The starting design was an antibody Fv, modelled against a VapC family toxin from a type II toxin-antitoxin system of Nevskiaceae.

Target: MSVRYLLDTHVAVWAAVGDPRLKKGTRKRLLDPANTLFLSAVSLQEIAIKFAQPNRGDPLPFSATEALRIFTEMGCAFVDIRPVHAAGVEDLPALHADPFDRLLLAQARCEGLTLLTADTKLLAYGHGVIAA

Starting design: VH: EVQLVESGGSVVQPGRALRLSCAASGITFDIYYEYWVRQAPGKGLEWLGVILSESLRAYYADSVKGRFTISRDNSKNTLYLQMNSLRIEDTAVYYCAKFEFDVKNLLMLQDVWGQGTTVTVSS VL: QSVLTQPRSVSGSPGQSVTISCTGTSSDDDDYGYVSWYQQHPGKAPKFMIYDDTKRPSGVPDRFSGSKSGNTASLIISGLQAEDEADYYCSSYASQVKVVFGGGTQLTVL

Structure prediction before any mutation:
């Protein structure tokens, strides 16, 4: 069965560098040609912000400009941020505080995408959120 | 074909510093992971750390963190290991290694290793 | 703090098969990342024998094979030859692209 995945930022980065935090089952889902991979413009912004913070405990491997090239090569299609996505955040229960992740979830719901994430707080939303 | 050649190994006294080089040929500046591994006489392989080619950010093993620094000069296509405050237990053959990740197939490709350079720390 | 456990030694006669195991104990989870196998003769650099759990580089004889089930990887050497006498190391990636090596297995061909 084909699925239209929206990748959370960490899942996309792990896939792009071969990080073993990406489970082998998830790697198979991403490689299945029946599935379509999407990445939000918000994830590029998140990468840009976090790449500028060199003392992070989990430093990013590339800049947002490099990420754009790499995710395109990986086969991701990009999802723009629209006003309906931003407004849709207010409909989410207060299970998760991270504004990037809340916007990703709102986008996924508005666009009929399945959010693929390793974040247990995002998994608590249930509908349309699948463990990476 | 990618080849890696280590150099700079020598005999030094404890407390001294030494810089090892790993010259690469046949490499482009795509995404690569380059690492240092050492092998003390009669012992197994010990990973020391890695540098990510895109960001030039490095991670270290606890055993050398704070004493060793990994860096890269992209203009010379050369990887470095700066070893400070050397100890007798740092005596080993030091190897550099590199691997590629194929992002289209999410596939880890085989490592390439150098031949090693010997560091002896003795008083 | 990942640890890969290998037997200290294994032995076999020419023409037989031997299996070298590599068992992980990860604090993060039981499914280790990409497992590689290296062969090392005395005084030589390690030679890459298996990568991505089961894949064989060009130039490695097909009598060398790798497998992985759960927490244990195996290197299988069939049709054992005298030249296979060497040390064998497994390795795996851990979080943050760190590499963990097993302690090594000495293979003796009798």
């Amino acid at each position: 069965m084909s699925v239209r995945y929206l990748l959370d930022t960490h899942v996309a980065v792990w896939a792009a560098v071969g990080d073993p935090r990406l489970k082998k089952g998830t790697r198979k889902r991403l490689l299945d040609p029946a599935n379509t991979l999407f990445l939000s413009a918000v994830s590029l912004q998140e990468i840009a912000i976090k790449f500028a913070q060199p003392n992070r405990g989990d430093p990013l491997p590339f800049s947002a400009t490099e990420a754009l090239r790499i995710f395109t090569e990986m086969g991701c299609a990009f999802v723009d941020i629209r006003p309906v996505h931003a407004a849709g955040v207010e409909d989410l229960p207060a299970l998760h505080a991270d504004p990037f992740d809340r916007l990703l979830l709102a986008q996924a719901r508005c666009e009929g995408l399945t959010l693929l994430t390793a974040d247990t707080k995002l998994l608590a939303y249930g509908h349309g959120v699948i463990a990476a | 074909e990618v080849q890696l050649v280590e150099s700079g190994g020598s005999v030094v006294q404890p407390g001294r510093a030494l810089r090892l080089s790993c010259a690469a040929s046949g490499i482009t500046f795509d995404i690569y992971y380059e690492y240092w591994v050492r092998q003390a006489p009669g012992k197994g392989l010990e990973w020391l750390g890695v540098i990510l080619s895109e960001s030039l950010r490095a991670y270290y093993a606890d055993s050398v963190k704070g004493r060793f620094t990994i860096s890269r000069d992209n203009s010379k296509n050369t990887l470095y290991l700066q070893m400070n405050s050397l100890r007798i237990e740092d005596t080993a053959v030091y190897y550099c290694a590199k691997f590629e990740f194929d992002v289209k197939n999410l596939l880890m490709l085989q490592d390439v290793w150098g031949q090693g350079t010997t560091v002896t720390v003795s008083s | 703090q990942s640890v890969l456990t290998q037997p200290r030694s294994v032995s076999g006669s020419p023409g037989q098969s031997v299996t070298i195991s590599c068992t992980g104990t990860s604090s993060d989870d039981d499914d280790y990342g990409y497992v590689s196998w290296y062969q090392q003769h005395p005084g030589k650099a390690p030679k890459f024998m298996i990568y991505d759990d089961t894949k064989r580089p060009s130039g490695v004889p097909d009598r060398f094979s790798g497998s992985k089930s759960g927490n244990t990887a195996s290197l299988i050497i069939s049709g054992l030859q005298a030249e296979d006498e060497a040390d064998y190391y497994c390795s795996s990636y851990a979080s943050q692209v760190k590499v963990v090596f097993g302690g090594g297995t000495q293979l003796t061909v009798l």

Every structure here was computed, and every verdict on binding is a prediction drawn from a modelled interface, not a measurement. Numbering is sequential along each chain rather than by an antibody scheme, and residues without a heavy-chain or light-chain label belong to the target.

CDR-H3 lay across the target's helices. Heavy-chain Phe101 covered Ala16, Val17 and Gly18, and heavy-chain Val103 met Ala16, Glu73 and Met74. Heavy-chain Leu106 nestled among Ala15, Arg27, Leu30, Leu31 and Met74, with a backbone hydrogen bond to Arg27. CDR-H2 reached Phe51, the Pro59–Pro61 loop, Glu66 and Arg69. The light chain faced the Gly18–Arg21 loop and formed salt bridges with Lys24 and Arg27.

Each mutant was built on the best design so far, called the reference, and compared with it.

## Mutant 1

Heavy-chain Tyr33→Phe and Glu54→Gly, with light-chain Lys98→Ser, left predicted binding on par with the reference, so the starting design stayed. Heavy-chain Phe33 kept the contact with Val17 and added Pro61. Heavy-chain Glu54 had formed a salt bridge with Arg69 while sitting near the like-charged Glu66, so glycine removed an attraction and a repulsion that may have roughly cancelled. Light-chain position 98 made no lasting contact either way, and light-chain Tyr34 lost its hydrogen bond to Arg27.

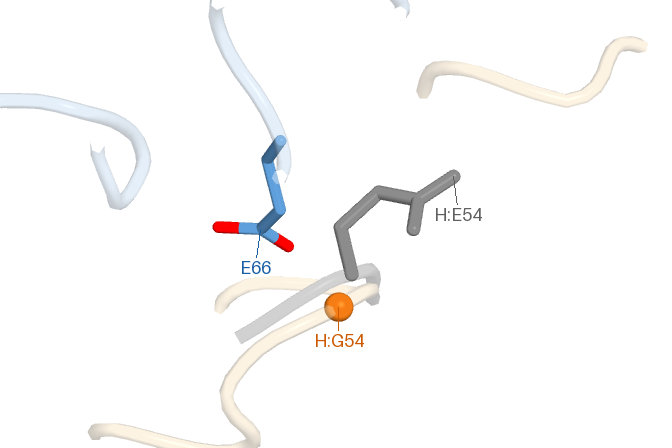
Heavy-chain Glu54→Gly near Glu66, with the old binder laid onto the new pose, the old side chain in gray, the new in orange and the target in blue. In every panel, a dashed line is a polar contact in that particular model; the text counts only contacts that most of the models share.

## Mutant 2

The predicted effect of heavy-chain Arg57→Lys, Phe101→Ile and Leu106→Arg was strongly unfavorable, and the mutant was dropped. It could not be placed reliably on the target, leaving no new contacts to read. Heavy-chain Arg57 had hydrogen-bonded to the backbone of Phe51 and Leu60, while the other two positions had supplied nonpolar packing. Putting a charge among Leu30, Leu31 and Met74 was a plausible cost, though it was not isolated.

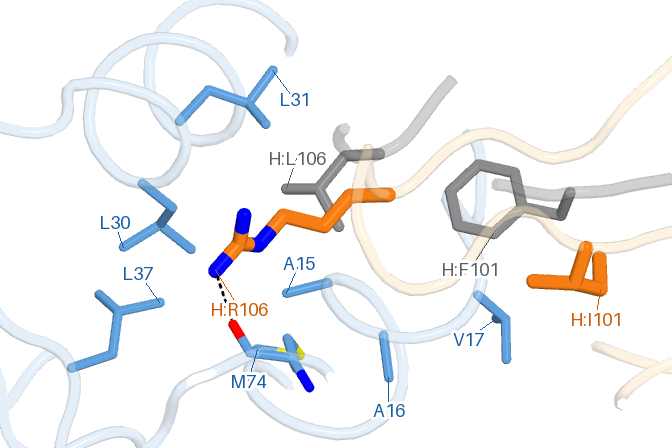
Heavy-chain Leu106→Arg and Phe101→Ile, with Ala15, Ala16, Val17, Leu30, Leu31 and Met74.

## Mutant 3

With heavy-chain Leu52→Phe and light-chain Tyr93→Leu and Gln96→Thr, the predicted grip was tighter than before, and this became the reference. Heavy-chain position 52 stayed on Pro61, and light-chain position 93 on Pro20. The clearest change was at light-chain position 96, where glutamine had hydrogen-bonded to the backbone of Gly57. The shorter threonine rested on Val17 and made a backbone hydrogen bond to Asp19. That may have seated CDR-L3 more closely, but the credit belonged to the set.

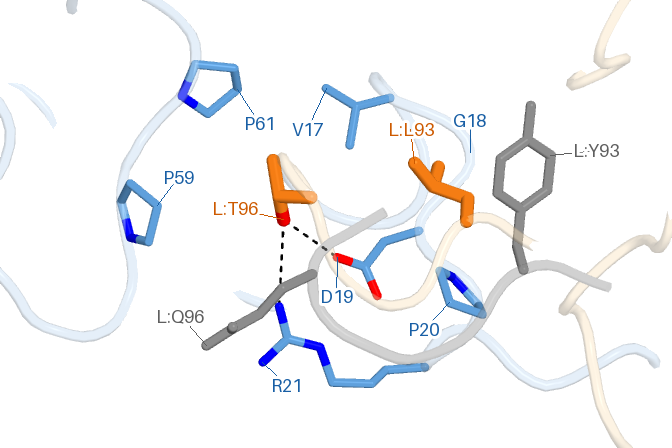
Light-chain Gln96→Thr and Tyr93→Leu beside the Val17–Arg21 stretch, Pro59 and Pro61.

## Mutant 4

Light-chain Gly33→Asp and Thr96→Ile were predicted to be affinity-neutral and were not kept. Light-chain position 33 only grazed Pro20 in either form. The isoleucine, β-branched like threonine, lay against Val17 and Asp19 but lacked the backbone hydrogen bond. Heavy-chain Ser55 and Tyr59 also lost their bonds to Glu66 and Leu60. Added nonpolar contact may have offset these losses.

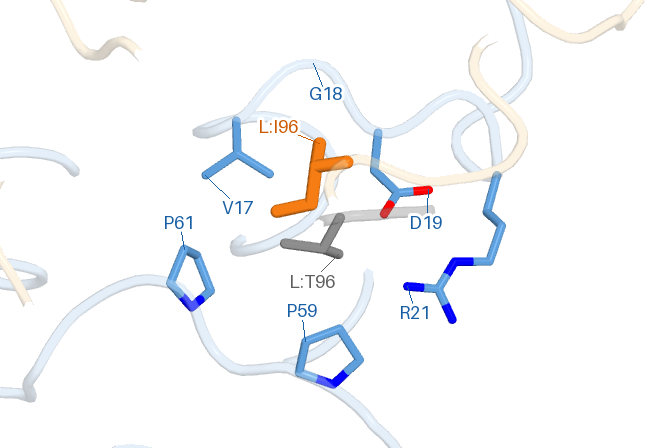
Light-chain Thr96→Ile among Val17, Asp19, Arg21, Pro59 and Pro61.

## Mutant 5

Heavy-chain Arg57→Ser and Val103→Ile made modelled binding inferior to the reference, which was retained. The arginine had lain against Phe51 and hydrogen-bonded to its backbone, whereas serine, apparently too short for this, only brushed Leu60. The isoleucine kept Ala16 and Glu73 but exchanged Met74 for Ile70. The hydrogen bonds from heavy-chain Ser55 and Tyr59 disappeared again, but mutant 4 had tolerated that, pointing to the substituted positions themselves.

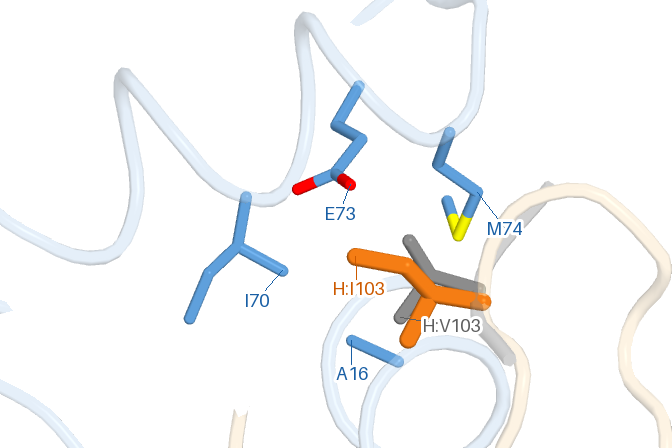
Heavy-chain Val103→Ile with Ala16, Ile70, Glu73 and Met74.

## Mutant 6

Heavy-chain Leu106→Arg with light-chain Thr96→Val had a strongly unfavorable predicted effect and was discarded. The arginine hydrogen-bonded to the backbone of Leu30 and Met74 and still touched Leu31, but gave up the leucine's contacts with Ala15 and Arg27. Heavy-chain Val103 shifted from Ala16 toward Ile70. Light-chain Val96 touched Asp19 without hydrogen-bonding and left Val17. Since the similar isoleucine had been tolerated there, the likelier cause was a long, charged side chain in a largely nonpolar pocket.

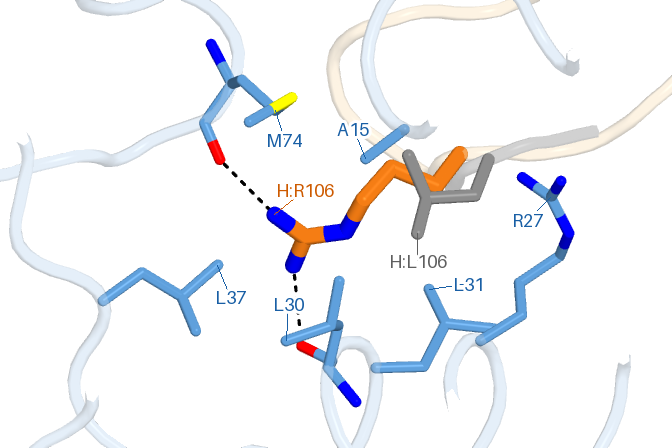
Heavy-chain Leu106→Arg with Ala15, Arg27, Leu30, Leu31 and Met74.

## Mutant 7

The modelled grip after heavy-chain Phe52→Trp and Leu107→Met was about as tight as before, and the reference stood. The larger ring kept Pro61 and extended to Val17, suggesting spare room there. Heavy-chain Leu107 had only skimmed Arg27, so little was at stake when methionine made no persistent contact.

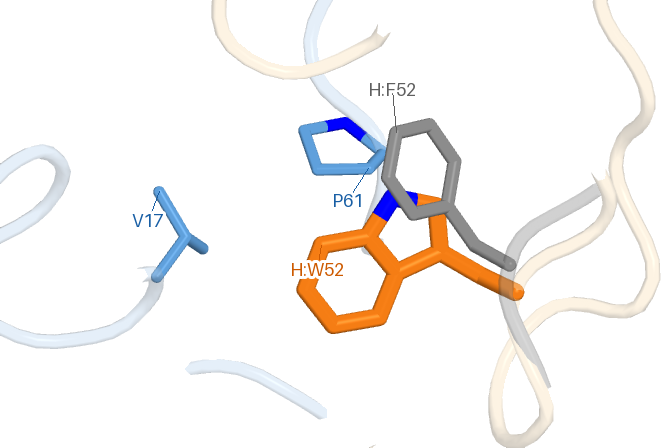
Heavy-chain Phe52→Trp beside Val17 and Pro61.

## Mutant 8

Heavy-chain Glu54→Asn and Leu106→Tyr, with light-chain Thr96→Phe, were predicted to be sharply affinity-reducing and were rejected. Of the leucine's partners, tyrosine retained only Leu31, and the backbone bond to Arg27 was gone. The asparagine gave up the Arg69 salt bridge, a loss tolerated in mutant 1. Light-chain Phe96 kept its predecessor's contacts and added Pro61. The most likely problem was therefore a rigid ring that fitted the leucine's pocket poorly.

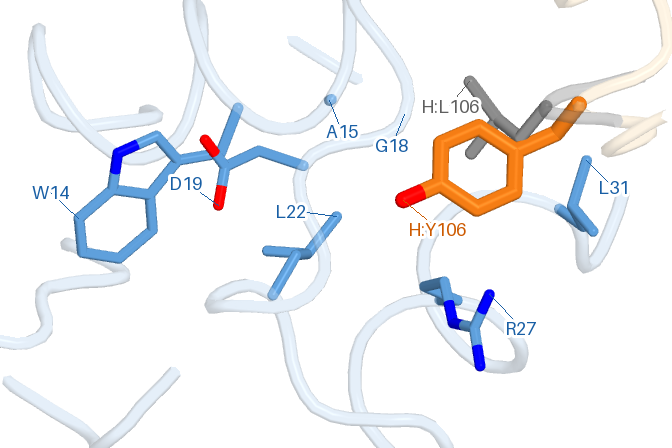
Heavy-chain Leu106→Tyr with Trp14, Ala15, Leu22, Arg27 and Leu31.

## Mutant 9

Heavy-chain Phe52→Val and Phe101→Val, with light-chain Asp30→Gly, made predicted binding inferior to the reference and went no further. Heavy-chain Val52 still met Pro61, and light-chain Asp30 had only a faint contact with Lys24 to lose. Heavy-chain Val101, however, reached only Val17, leaving Ala16 and Gly18. Such small residues offer a flat surface that a broad ring probably covers better. Light-chain Lys55 also came near the like-charged Arg27.

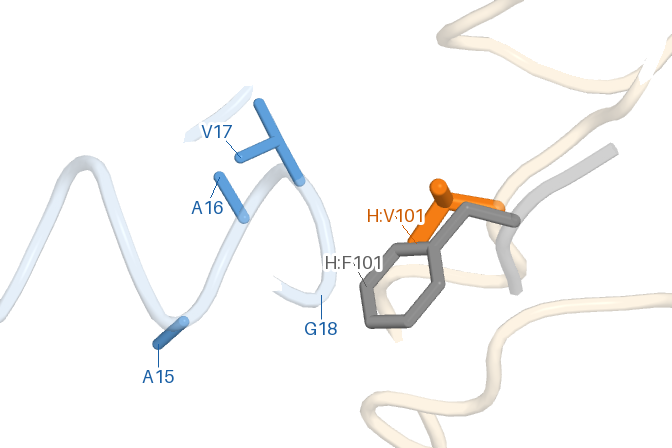
Heavy-chain Phe101→Val over Ala15, Ala16, Val17 and Gly18.

## Mutant 10

The computed effect of light-chain Tyr32→Glu and Ser95→His was unfavorable, so neither was carried forward. The tyrosine had rested on Pro20, while glutamate made only glancing contact with Pro20 and Lys24. The histidine reached Arg21, where serine had just brushed Asp19, and light-chain Val97 gained Val17. Aromatic rings pack well against proline, and losing that pairing may have outweighed the gains.

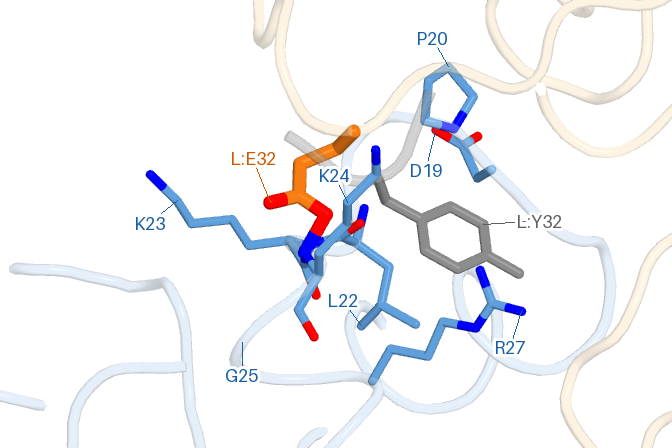
Light-chain Tyr32→Glu beside Pro20, Leu22, Lys23, Lys24 and Arg27.

## Mutant 11

Heavy-chain Asp30→Glu and Val103→Lys, with light-chain Leu93→Phe, gave a looser predicted grip and were set aside. The lysine formed a salt bridge with Glu73 but abandoned the valine's packing, and heavy-chain Leu106 lost both Met74 and its backbone bond to Arg27. Heavy-chain Glu30 left the target, removing the aspartate's salt bridge with Arg69 and its proximity to Glu73. Light-chain Phe93 stayed on Pro20. The new ion pair seemed a poor trade for a well-seated CDR-H3.

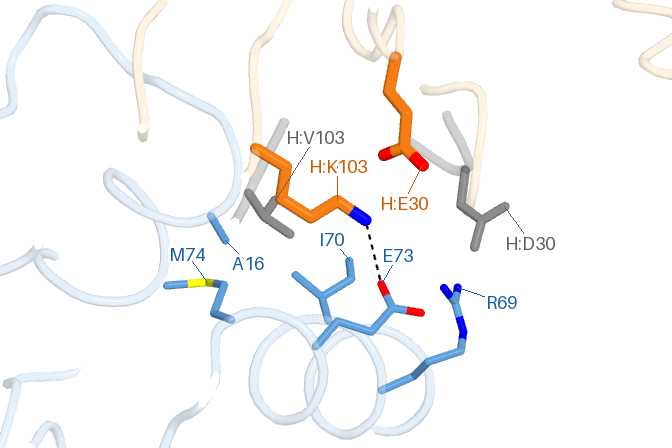
Heavy-chain Val103→Lys and Asp30→Glu with Ala16, Arg69, Ile70, Glu73 and Met74.

## Mutant 12

Heavy-chain Phe101→Leu and Leu106→Lys, with light-chain Tyr34→Arg, were predicted to be severely affinity-reducing, and the reference was unchanged. No dependable pose emerged, so any explanation rested on the old contacts. The substitutions removed the ring over Ala16–Gly18, brought a charge to the nonpolar pocket, and replaced a hydrogen-bond partner of Arg27 with a residue likely to repel it.

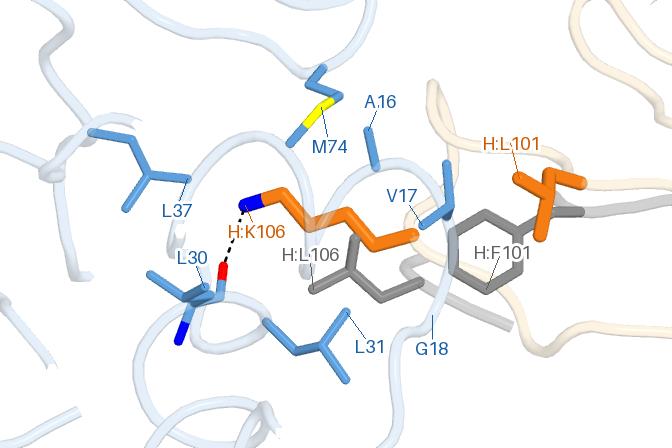
Heavy-chain Leu106→Lys and Phe101→Leu with Ala16, Val17, Gly18, Leu30, Leu31 and Met74.

## Mutant 13

Heavy-chain Leu106→Phe and Leu107→Phe made computed binding far inferior to the reference and were not adopted. Heavy-chain Phe106 touched the same residues as leucine but lost the backbone bond to Arg27, against which heavy-chain Phe107 now leaned. Heavy-chain Phe101 and Val103 both came off Ala16, and light-chain Lys55 approached Arg27. The added bulk may have propped the loop away from the helix, suggesting that hydrophobicity alone was not enough.

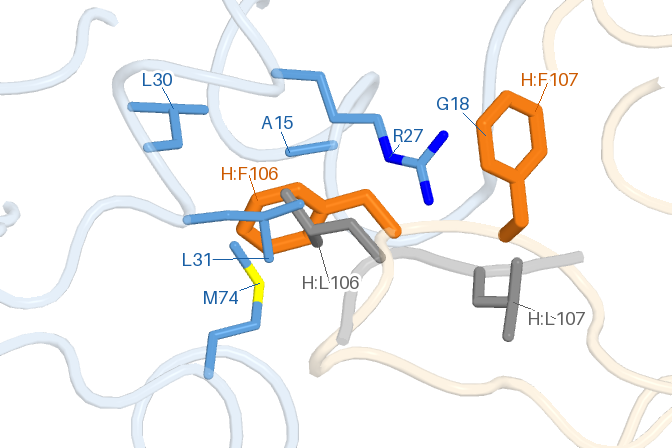
Heavy-chain Leu106→Phe and Leu107→Phe with Ala15, Arg27, Leu30, Leu31 and Met74.

## Mutant 14

Heavy-chain Asp30→Gly with light-chain Gly33→Asn had a favorable predicted effect and became the reference. The glycine made no contact, giving up the Arg69 salt bridge but also the repulsion from Glu73. The asparagine, like its predecessor, only grazed Pro20, yet its CDR-L1 neighbours engaged. Light-chain Asp29 gained a backbone hydrogen bond to Lys24, light-chain Asp31 a salt bridge with Lys23, and light-chain Tyr32 packing against Lys24. Heavy-chain Leu106 lost Met74. The benefit may have been indirect, with the acidic loop settling against the lysines, but neither substitution was tested alone.

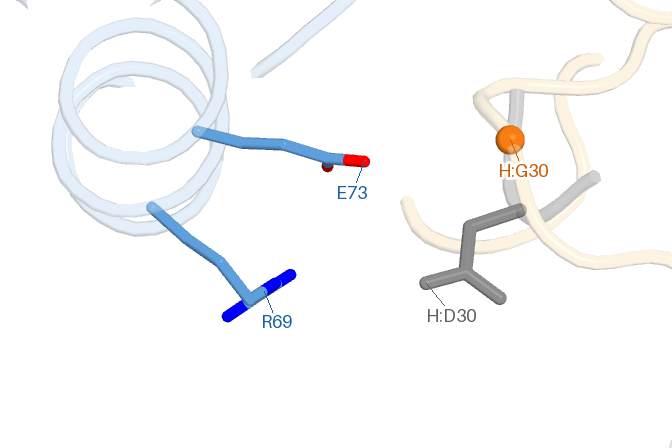
Heavy-chain Asp30→Gly near Arg69 and Glu73.

## Mutant 15

With heavy-chain Phe52→Met and light-chain Ser95→Glu, the modelled grip was tighter than before, and this became the reference. The flexible methionine kept Pro61 and reached Phe62, while heavy-chain Tyr59 also settled onto Pro61. The glutamate lay against Arg21, where serine had only skimmed Asp19 and Pro20. Its charge plausibly suited the arginine, although no salt bridge appeared. Light-chain Thr96 lost hydrogen bonding to Arg21 and Asp19, apart from its backbone bond to the latter.

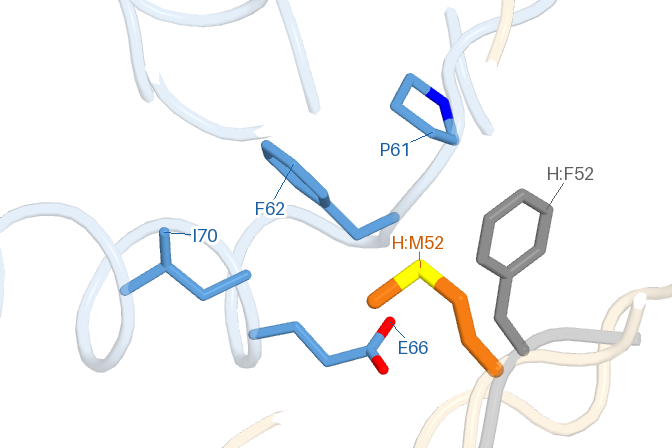
Heavy-chain Phe52→Met with Pro61, Phe62, Glu66 and Ile70.

## Mutant 16

Heavy-chain Tyr33→Trp and Ser55→Arg were computed to be affinity-neutral, so the reference stayed. The tryptophan made firmer contact with Val17 than tyrosine had. The arginine preserved the backbone bond to Glu66 and added packing there and on Ser63, without a salt bridge. Light-chain Tyr32 lost its backbone bond to Leu22, which may have cancelled these gains.

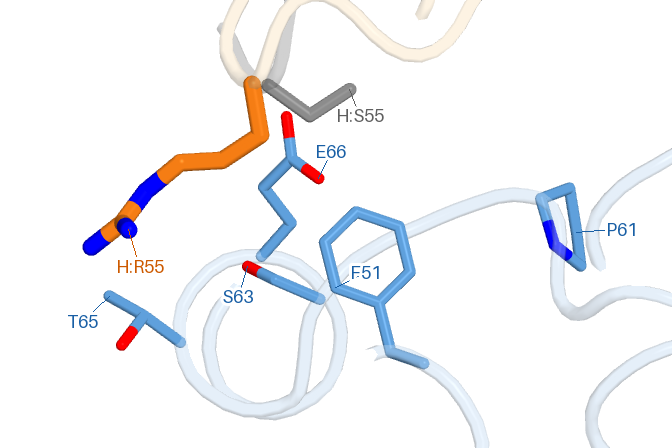
Heavy-chain Ser55→Arg with Phe51, Pro61, Ser63, Thr65 and Glu66.

## Mutant 17

Heavy-chain Val103→Leu, with light-chain Leu93→Asp and Thr96→Lys, made predicted binding far inferior to the reference and was rejected. The new leucine exchanged Met74 for Ile70, as isoleucine had. The aspartate moved from Gly18 to Pro20, and the lysine bonded to the backbone of Gly57 at the expense of Asp19 and Pro59. Heavy-chain Tyr59 lost Leu60 and Pro61, and light-chain Asp28 lost its salt bridge with Lys23. Despite gains elsewhere, including a salt bridge from light-chain Asp52 to Arg27, the new charges in CDR-L3 probably helped unsettle the fit.

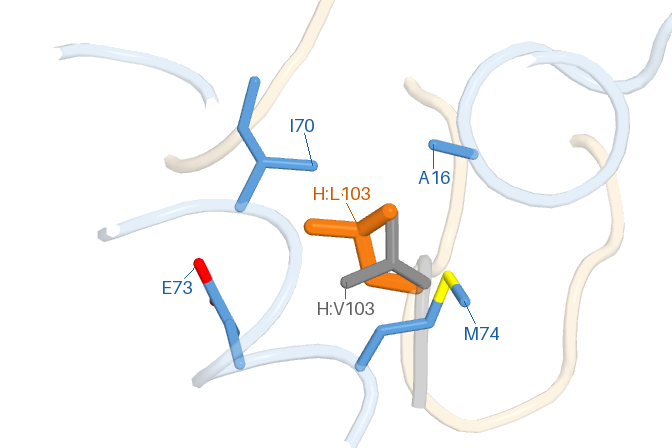
Heavy-chain Val103→Leu with Ala16, Ile70, Glu73 and Met74.

## The resulting design

Mutant 15 was the best overall, with a confidently modelled interface and predicted binding far better than the start. It carried heavy-chain Asp30→Gly and Leu52→Met, and light-chain Gly33→Asn, Tyr93→Leu, Ser95→Glu and Gln96→Thr.

Final design: VH: EVQLVESGGSVVQPGRALRLSCAASGITFGIYYEYWVRQAPGKGLEWLGVIMSESLRAYYADSVKGRFTISRDNSKNTLYLQMNSLRIEDTAVYYCAKFEFDVKNLLMLQDVWGQGTTVTVSS VL: QSVLTQPRSVSGSPGQSVTISCTGTSSDDDDYNYVSWYQQHPGKAPKFMIYDDTKRPSGVPDRFSGSKSGNTASLIISGLQAEDEADYYCSSLAETVKVVFGGGTQLTVL

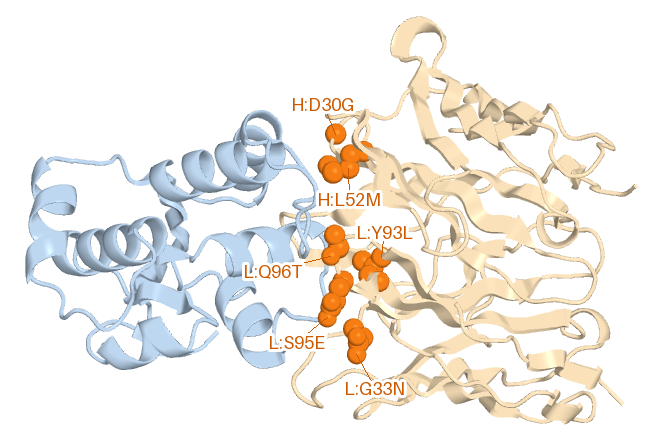
The whole final complex, with the target in pale blue, the binder in pale orange and side chains that differ from the start as orange spheres.

## What the target wanted

Because substitutions always came in groups, the preferences at single positions remained inferences. The predictions favored keeping the nonpolar core of CDR-H3: leucine at heavy-chain 106 against Ala15, Arg27, Leu30 and Leu31, phenylalanine at heavy-chain 101 over Ala16–Gly18, and a compact valine at heavy-chain 103 beside Met74. Every mutant that altered one of these fared worse, and those altering heavy-chain Leu106 always far worse.

Around that core, the predictions favored a sizeable nonpolar residue at heavy-chain 52 on Pro61, and arginine at heavy-chain 57 reaching Phe51. They also favored an acidic CDR-L1 facing Lys23 and Lys24, with light-chain Tyr32 and Tyr34 near Arg27. In CDR-L3, the preferred combination was uncharged residues at light-chain 93 and 96, with light-chain Glu95 toward Arg21. Heavy-chain positions 33, 54 and 55 appeared more tolerant.

The changes to avoid, by these predictions, were charges or aromatic rings at heavy-chain 106, smaller side chains at heavy-chain 101, larger ones at heavy-chain 103, and salt bridges gained at the cost of packing.